Nanobody design against an alphaproteobacterial XRE family transcriptional regulator

This site on an XRE family transcriptional regulator from Alphaproteobacteria posed a problem of mixed chemistry. Its helices and loops placed acidic, basic and nonpolar side chains beside exposed backbone, so a binder had to cover the surface while satisfying the polar groups it buried.

Target sequence: MGLAVIFGRNVRKRRVSKGITLEALAHDVGLSYSYVGELERGRRNPTLKVIEQIARALEVDALALLQAEVSQSQ

Starting nanobody: QLQLVESGGGLVQAGGSMRLSCAASGFSSNTPMGWHRQAPGKQRELVAKIGGGSTRYDDSVKGRFTISRDNTKNTVYLQMNSLKVEDTAVYYCAAYLDTDIMQKPYWGQGTQVTVSS

Here is the predicted structure of the unmutated complex.
């Protein structure tokens, strides 16, 4: 599984678990919501700066967003 | 035609309150909006944002300022309480428009807020 897909899935999981809408996340980080939607689906290759901005908004370590999802919940 | 019209600025004593209004024309009611401010010799800085069902505030104004929106009037408000001299700035309304990757601000003309001690 490619890194963009891993990141996108982790972003979506964290966002949903925190009850944050896609529109709210996009607005918070200053990105278009279509771009963040594509990013969650693994269809964009974000810069390191974008990764850090999203991690900060989701209150999670950026490196955790780049780790492959384990088979158990969490 | 897109237009943002700010109003409500002026002179106020420290500790006082003031409400800014921003009437938007040509923008959809779900376009994210915000307030920024620029003190002399400084860069324009975010004060508050509203969009996607949420709000966000700069730490320097948390608990003192409130952003709100009336979608029936397509108007965004900034209620400013417990004003301090350092809140003195030109306050700009912004509408945030999507490009491919970024949201970019469309600016109003600004309204002066002056807080005297």
């Amino acid at each position: 599984m490619g890194l963009a897909v891993i990141f996108g899935r982790n972003v979506r999981k964290r966002r949903v678990s925190k009850g944050i809408t896609l529109e709210a996340l996009a607005h918070d980080v200053g990105l278009s919501y279509s771009y963040v939607g594509e990013l969650e689906r693994g269809r964009r290759n974000p810069t390191l700066k974008v990764i850090e901005q999203i991690a900060r908004a989701l209150e999670v370590d950026a490196l955790a967003l780049l780790q492959a999802e384990v088979s158990q919940s969490q | 035609q897109l237009q943002l019209v700010e109003s409500g600025g002026g002179l106020v004593q420290a500790g006082g309150s003031m409400r800014l209004s921003c009437a938007a024309s040509g923008f959809s009611s779900n376009t994210p909006m915000g307030w920024h401010r620029q003190a002399p010799g400084k860069q324009r800085e975010l004060v508050a944002k509203i969009g996607g069902g949420s709000t966000r505030y700069d730490d320097s104004v948390k608990g003192r300022f409130t952003i709100s929106r009336d979608n029936t009037k397509n108007t965004v408000y900034l209620q400013m309480n417990s004003l301090k001299v350092e809140d003195t700035a030109v306050y700009y309304c912004a509408a945030y428009l999507d490009t491919d990757i970024m949201q970019k601000p469309y600016w109003g003309q600004g309204t002066q807020v002056t807080v005297s001690s």

All structures and effects on binding described here were computed rather than measured. Numbering is sequential along each chain and follows no antibody scheme.

In the starting model, all three of the binder's complementarity-determining regions (CDRs) met target H27, and CDR3 followed the target loop from G30 to S32. In each round, a script made substitutions in the baseline, the best binder up to that point.

1. D100P replaced a CDR3 aspartate that formed a salt bridge with target R44 and a backbone hydrogen bond to target S32. What it did was reduce predicted binding. No reliable pose emerged, but proline lacks both a charge and a backbone NH, and either could have mattered.

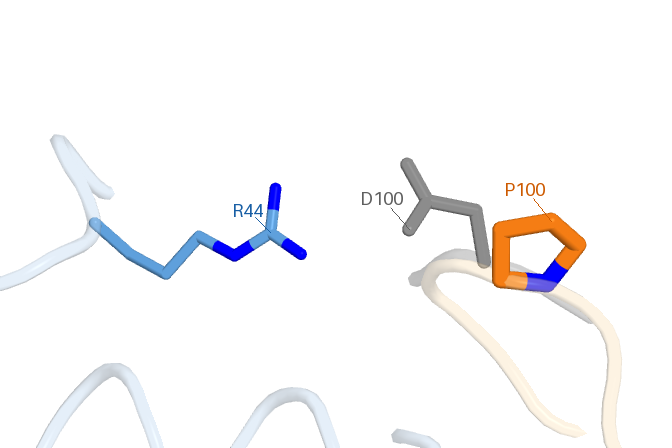
D100P beside target R44, with the old side chain in gray, the new one in orange and the target in blue. Here and below, any dashes link polar atoms that lie close in one sampled model; only those that persist from model to model count as bonds in the text.

2. G52T changed a CDR2 glycine whose backbone bonded to target T21, and M102H a CDR3 methionine that grazed target G30, L31 and S32. Introduced together, they compromised predicted affinity. The binder's placement was uncertain, and neither could be blamed individually.

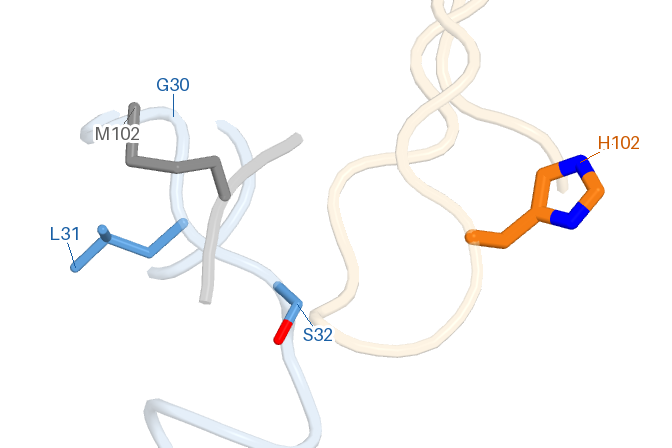
M102H overlaid on the baseline pose, with target G30, L31 and S32.

3. D100P was paired with Q103M, at a CDR3 glutamine that hydrogen-bonded to target H27, shared a backbone bond with G30 and rested against G30 and L31. Compared with the baseline, the pair produced looser predicted binding. Contacts could not be assigned, although two polar side chains had left the interface.

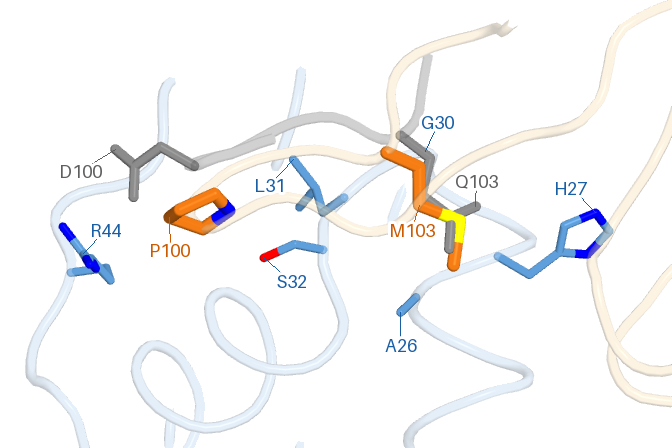
Q103M and D100P with target H27, G30, L31 and R44.

4. D100W put a bulky aromatic in place of the acid facing target R44. In terms of predicted binding, it was a step backward. Without a dependable structure, loss of the charge pair was a plausible cause.

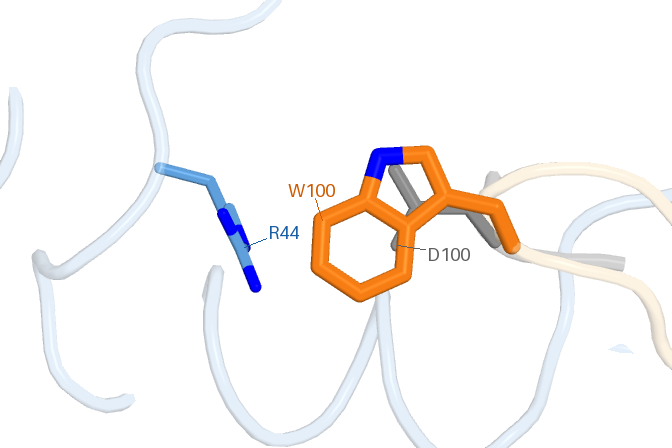
D100W beside target R44.

5. K49L replaced a CDR2 lysine that lay against target H27 and hydrogen-bonded to its backbone. With this substitution, the complex was expected to be less stable. Its geometry was unresolved, but leucine's side chain cannot donate that bond, which may explain the loss.

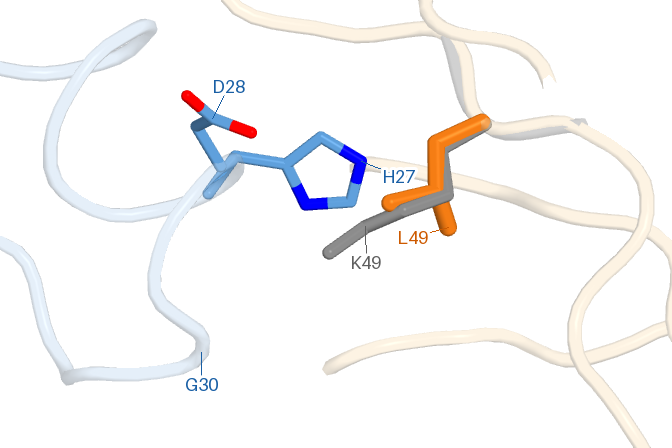
K49L overlaid on the baseline pose, with target H27, D28 and G30.

6. D100E lengthened the acid paired with target R44 by one carbon. It essentially left predicted binding as it was, and the baseline kept aspartate. Glutamate preserved the salt bridge and the backbone bond to target S32, suggesting that charge mattered more than exact reach.

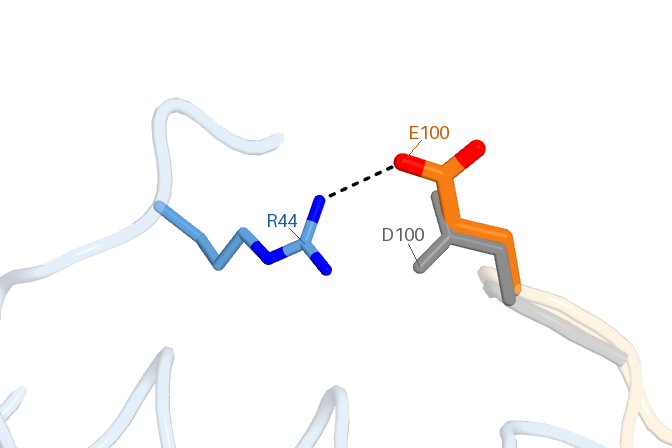
D100E beside target R44.

7. I101L altered a CDR3 residue that leaned on target Y35 and bonded backbone to backbone with S32. Introduced into the binder, it gave a lower computed affinity. No trustworthy contacts emerged, but since the two residues are isomers, shape probably made the difference.

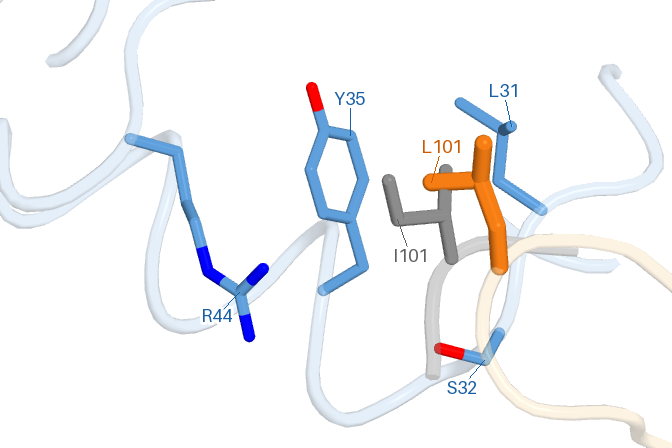
I101L with target L31, S32, Y35 and R44.

8. Y96F removed the hydroxyl from a CDR3 tyrosine touching target H27, while D100S removed the charge facing target R44. Relative to the baseline, they produced looser modelled binding. The pose was doubtful, and although the missing acid offered an explanation, Y96F may also have contributed.

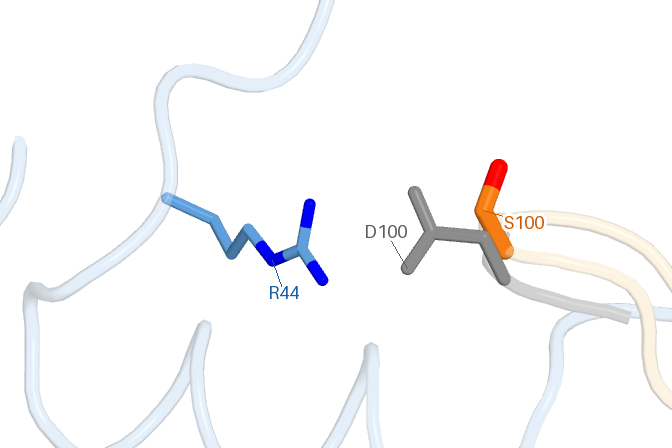
D100S beside target R44.

9. Y96T and Q103M changed two CDR3 contacts with target H27, one made by a ring and one by an amide. For predicted binding, this was a step down from the baseline. The complex could not be modelled with confidence, and losing either group might have been responsible.

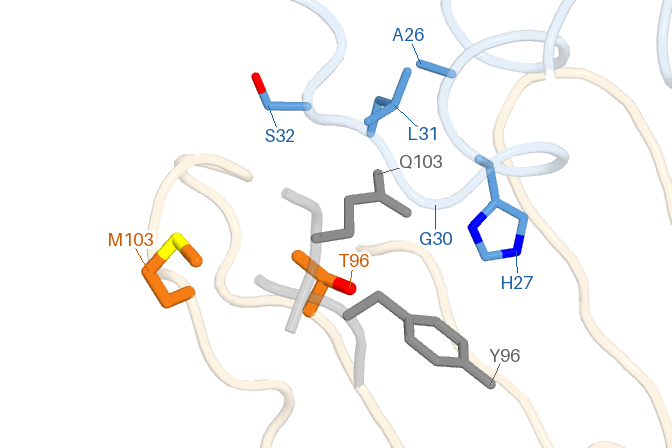
Q103M and Y96T overlaid on the baseline pose, with target H27, G30 and L31.

10. P32Y replaced a CDR1 proline nestled against target H27. Once the binder acquired it, the complex was predicted to be less stable. Tyrosine's position remained unclear; it may have crowded the histidine or relaxed a loop that proline had constrained.

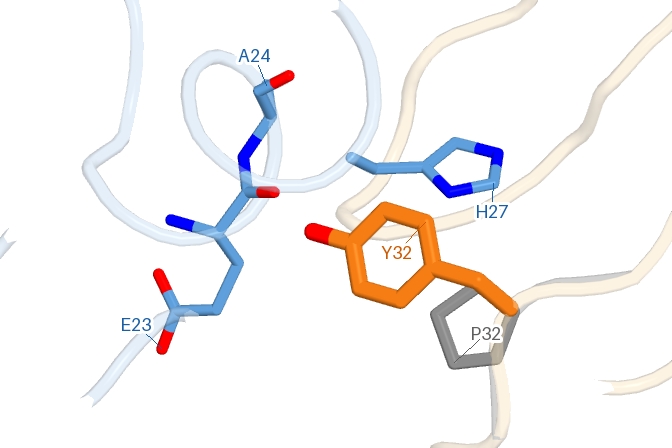
P32Y overlaid on the baseline pose, with target E23, A24 and H27.

11. M102Y replaced the CDR3 methionine that only brushed target G30, L31 and S32. Its effect was to boost predicted binding, and it entered the baseline. Tyrosine packed against target L31, where its broad, rigid ring probably covered nonpolar surface better than flexible methionine had. The smaller, more polar histidine had been tried only alongside G52T.

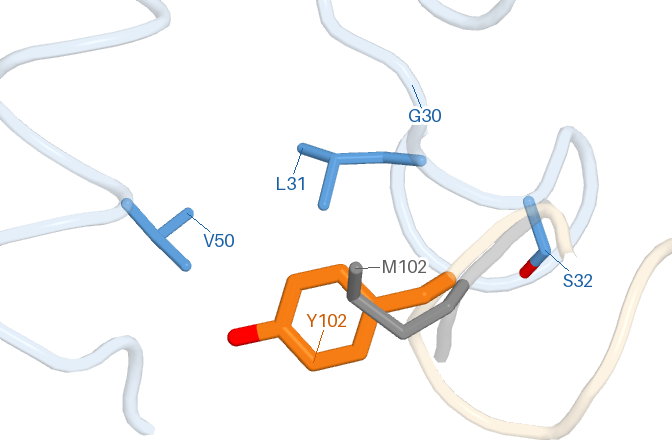
M102Y with target G30, L31, S32 and V50.

12. G51L in CDR2 and T99G in CDR3 changed residues in marginal contact with target H27 and S32, respectively, while D100P removed the partner of target R44. Introduced together, they severely compromised predicted affinity. No credible pose resulted. D100P was a suspect from round 1, but its share could not be separated.

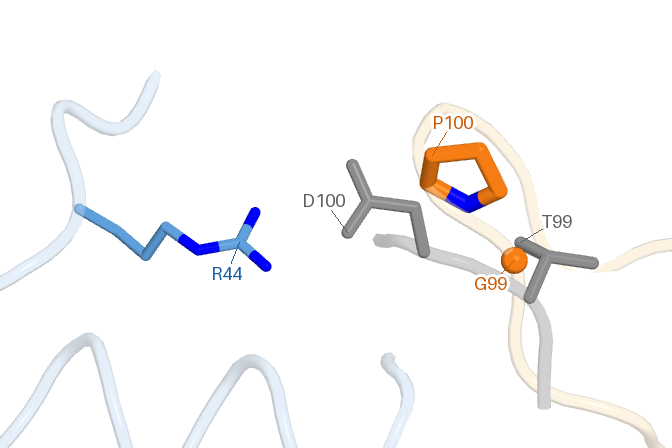
D100P and T99G overlaid on the baseline pose, with target R44.

13. G51L, at the glycine skimming target H27, came with S54W, at a CDR2 serine with no consistent target contact. Compared with the baseline, they produced far tighter predicted binding, and both were carried forward. Binder L51 packed against target E23 and H27, and W54 against target A24, H27 and D28. Target H27 also gained a hydrogen bond with the backbone of binder M33 and packing from binder Q103. The larger side chains probably filled empty space along the helix, though neither was tested alone.

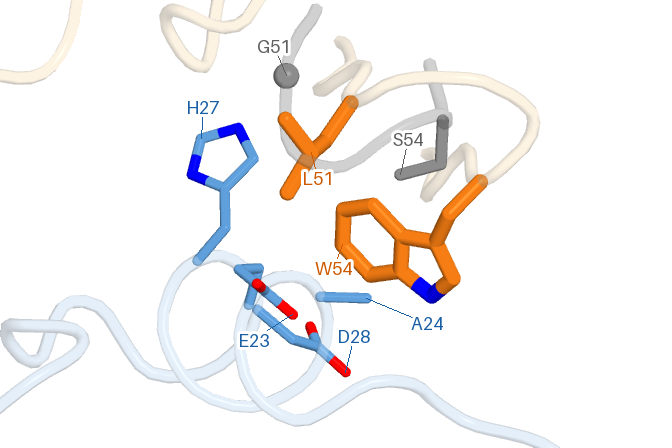
G51L and S54W with target E23, A24, H27 and D28.

14. S29T changed a CDR1 serine without lasting target contact, and T99G a threonine whose backbone now hydrogen-bonded to target S32. In terms of predicted binding, the pair was a large step backward. The model was too uncertain to show why.

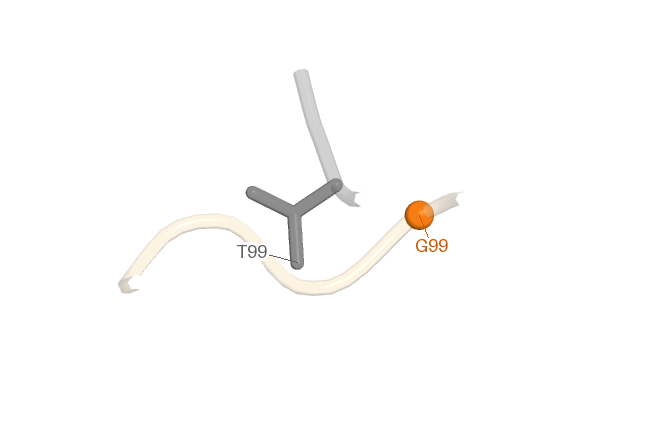
T99G overlaid on the baseline pose, with no target residue close enough to draw.

15. T99G was then made alone, at the same backbone contact with target S32. With it, the complex was expected to be far less stable, so S29T was not needed for such a loss. No firm pose emerged. Glycine may have made CDR3 too flexible in this particular sequence.

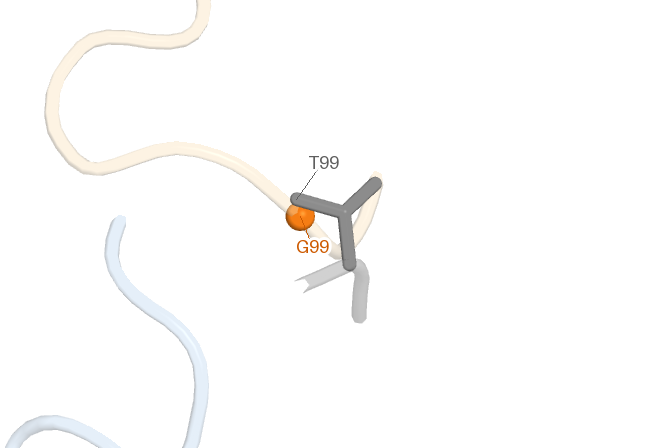
T99G, with no target residue close enough to draw.

16. W54N removed the ring covering target A24, H27 and D28, and I101L reshaped the contact with target Y35. Alongside them, D98H replaced a CDR3 aspartate that touched target S32 and bonded to the backbone of Y33. What they did was sharply reduce predicted binding. The new contacts were indeterminate, and only I101L had been shown to be unfavorable alone.

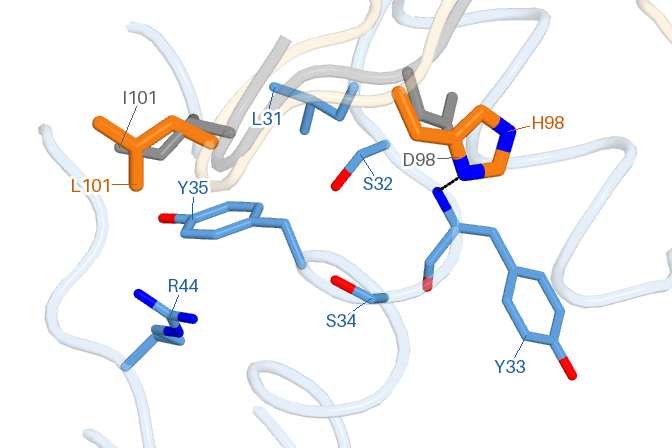
I101L and D98H with target S32, Y33, Y35 and R44.

17. S29T and T99G, the latter at the backbone bond to target S32, were joined by K104I, at a CDR3 lysine with no persistent target contact. Introduced into the binder, they improved predicted affinity, and all three entered the baseline. Binder G99 only grazed target S32, while T29 and I104 made no stable contact. Binder Q103 traded packing on target H27 for L31. Only K104I distinguished this design from round 14, so it accounted for the reversal in this background. The contacts did not explain how, though it may have altered the loop's conformation.

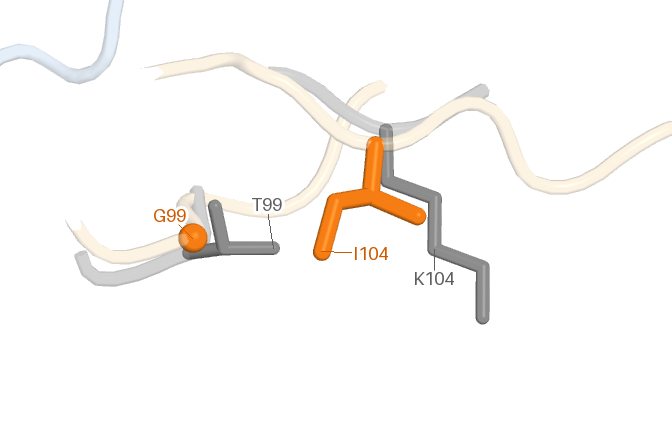
T99G and K104I, with no target residue close enough to draw.

18. Y96W enlarged the ring against target H27, G99A added a methyl group near target S32, and Q103M removed the amide bonded to H27. Against the baseline, they produced far looser predicted binding. With no reliable structure, crowding and a lost hydrogen bond both remained possible causes.

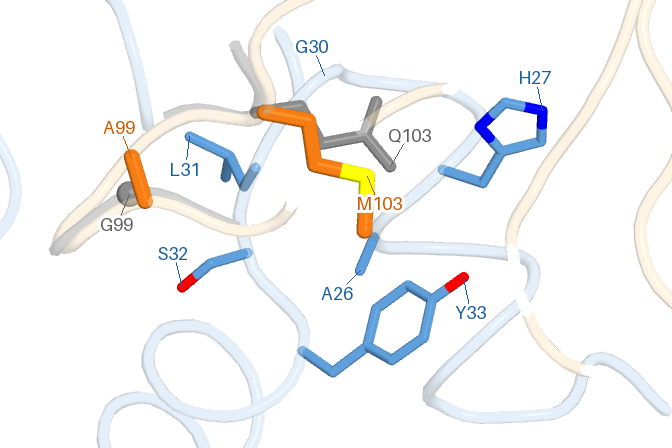
Q103M and G99A with target H27, G30, L31 and S32.

The best design came from round 17 and carried S29T, G51L, S54W, T99G, M102Y and K104I. Its interface was modelled with confidence, and it was predicted to bind far better than the starting nanobody.

Final sequence: QLQLVESGGGLVQAGGSMRLSCAASGFSTNTPMGWHRQAPGKQRELVAKILGGWTRYDDSVKGRFTISRDNTKNTVYLQMNSLKVEDTAVYYCAAYLDGDIYQIPYWGQGTQVTVSS

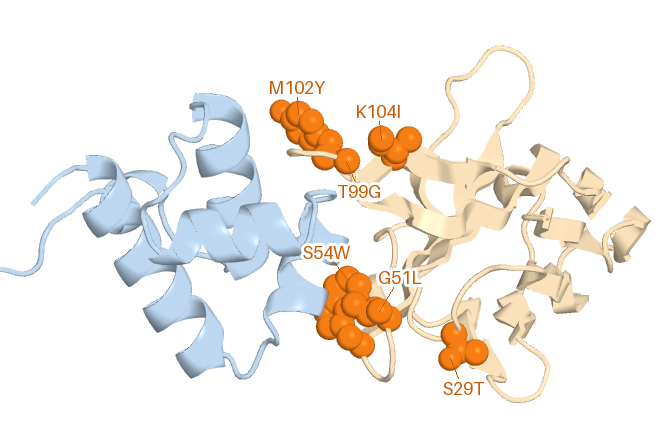
The final complex, with the target in pale blue, the binder in pale orange and side chains that differ from the start as orange spheres.

The predictions favored a binder that enclosed target H27. Binder P32, K49, L51, W54 and Y96 packed around it, while K49, Q103 and the backbones of M33 and I50 supplied hydrogen bonds. Next to it, binder R56 paired with target D28. Added bulk was favored at three previously underused positions: leucine and tryptophan together at 51 and 54, and tyrosine at 102 against target L31.

Along CDR3, the preferred pattern was an acid at 100 for target R44 and isoleucine at 101 for target Y35, with backbone bonds to target G30 and S32. Binder D98, Y96 and Q103 appeared worth keeping, although they were changed only in combinations. The predictions argued against removing the charge at 100, placing leucine at 49 or 101, or placing tyrosine at 32. Glycine at 99 was favored only in the company of both T29 and I104.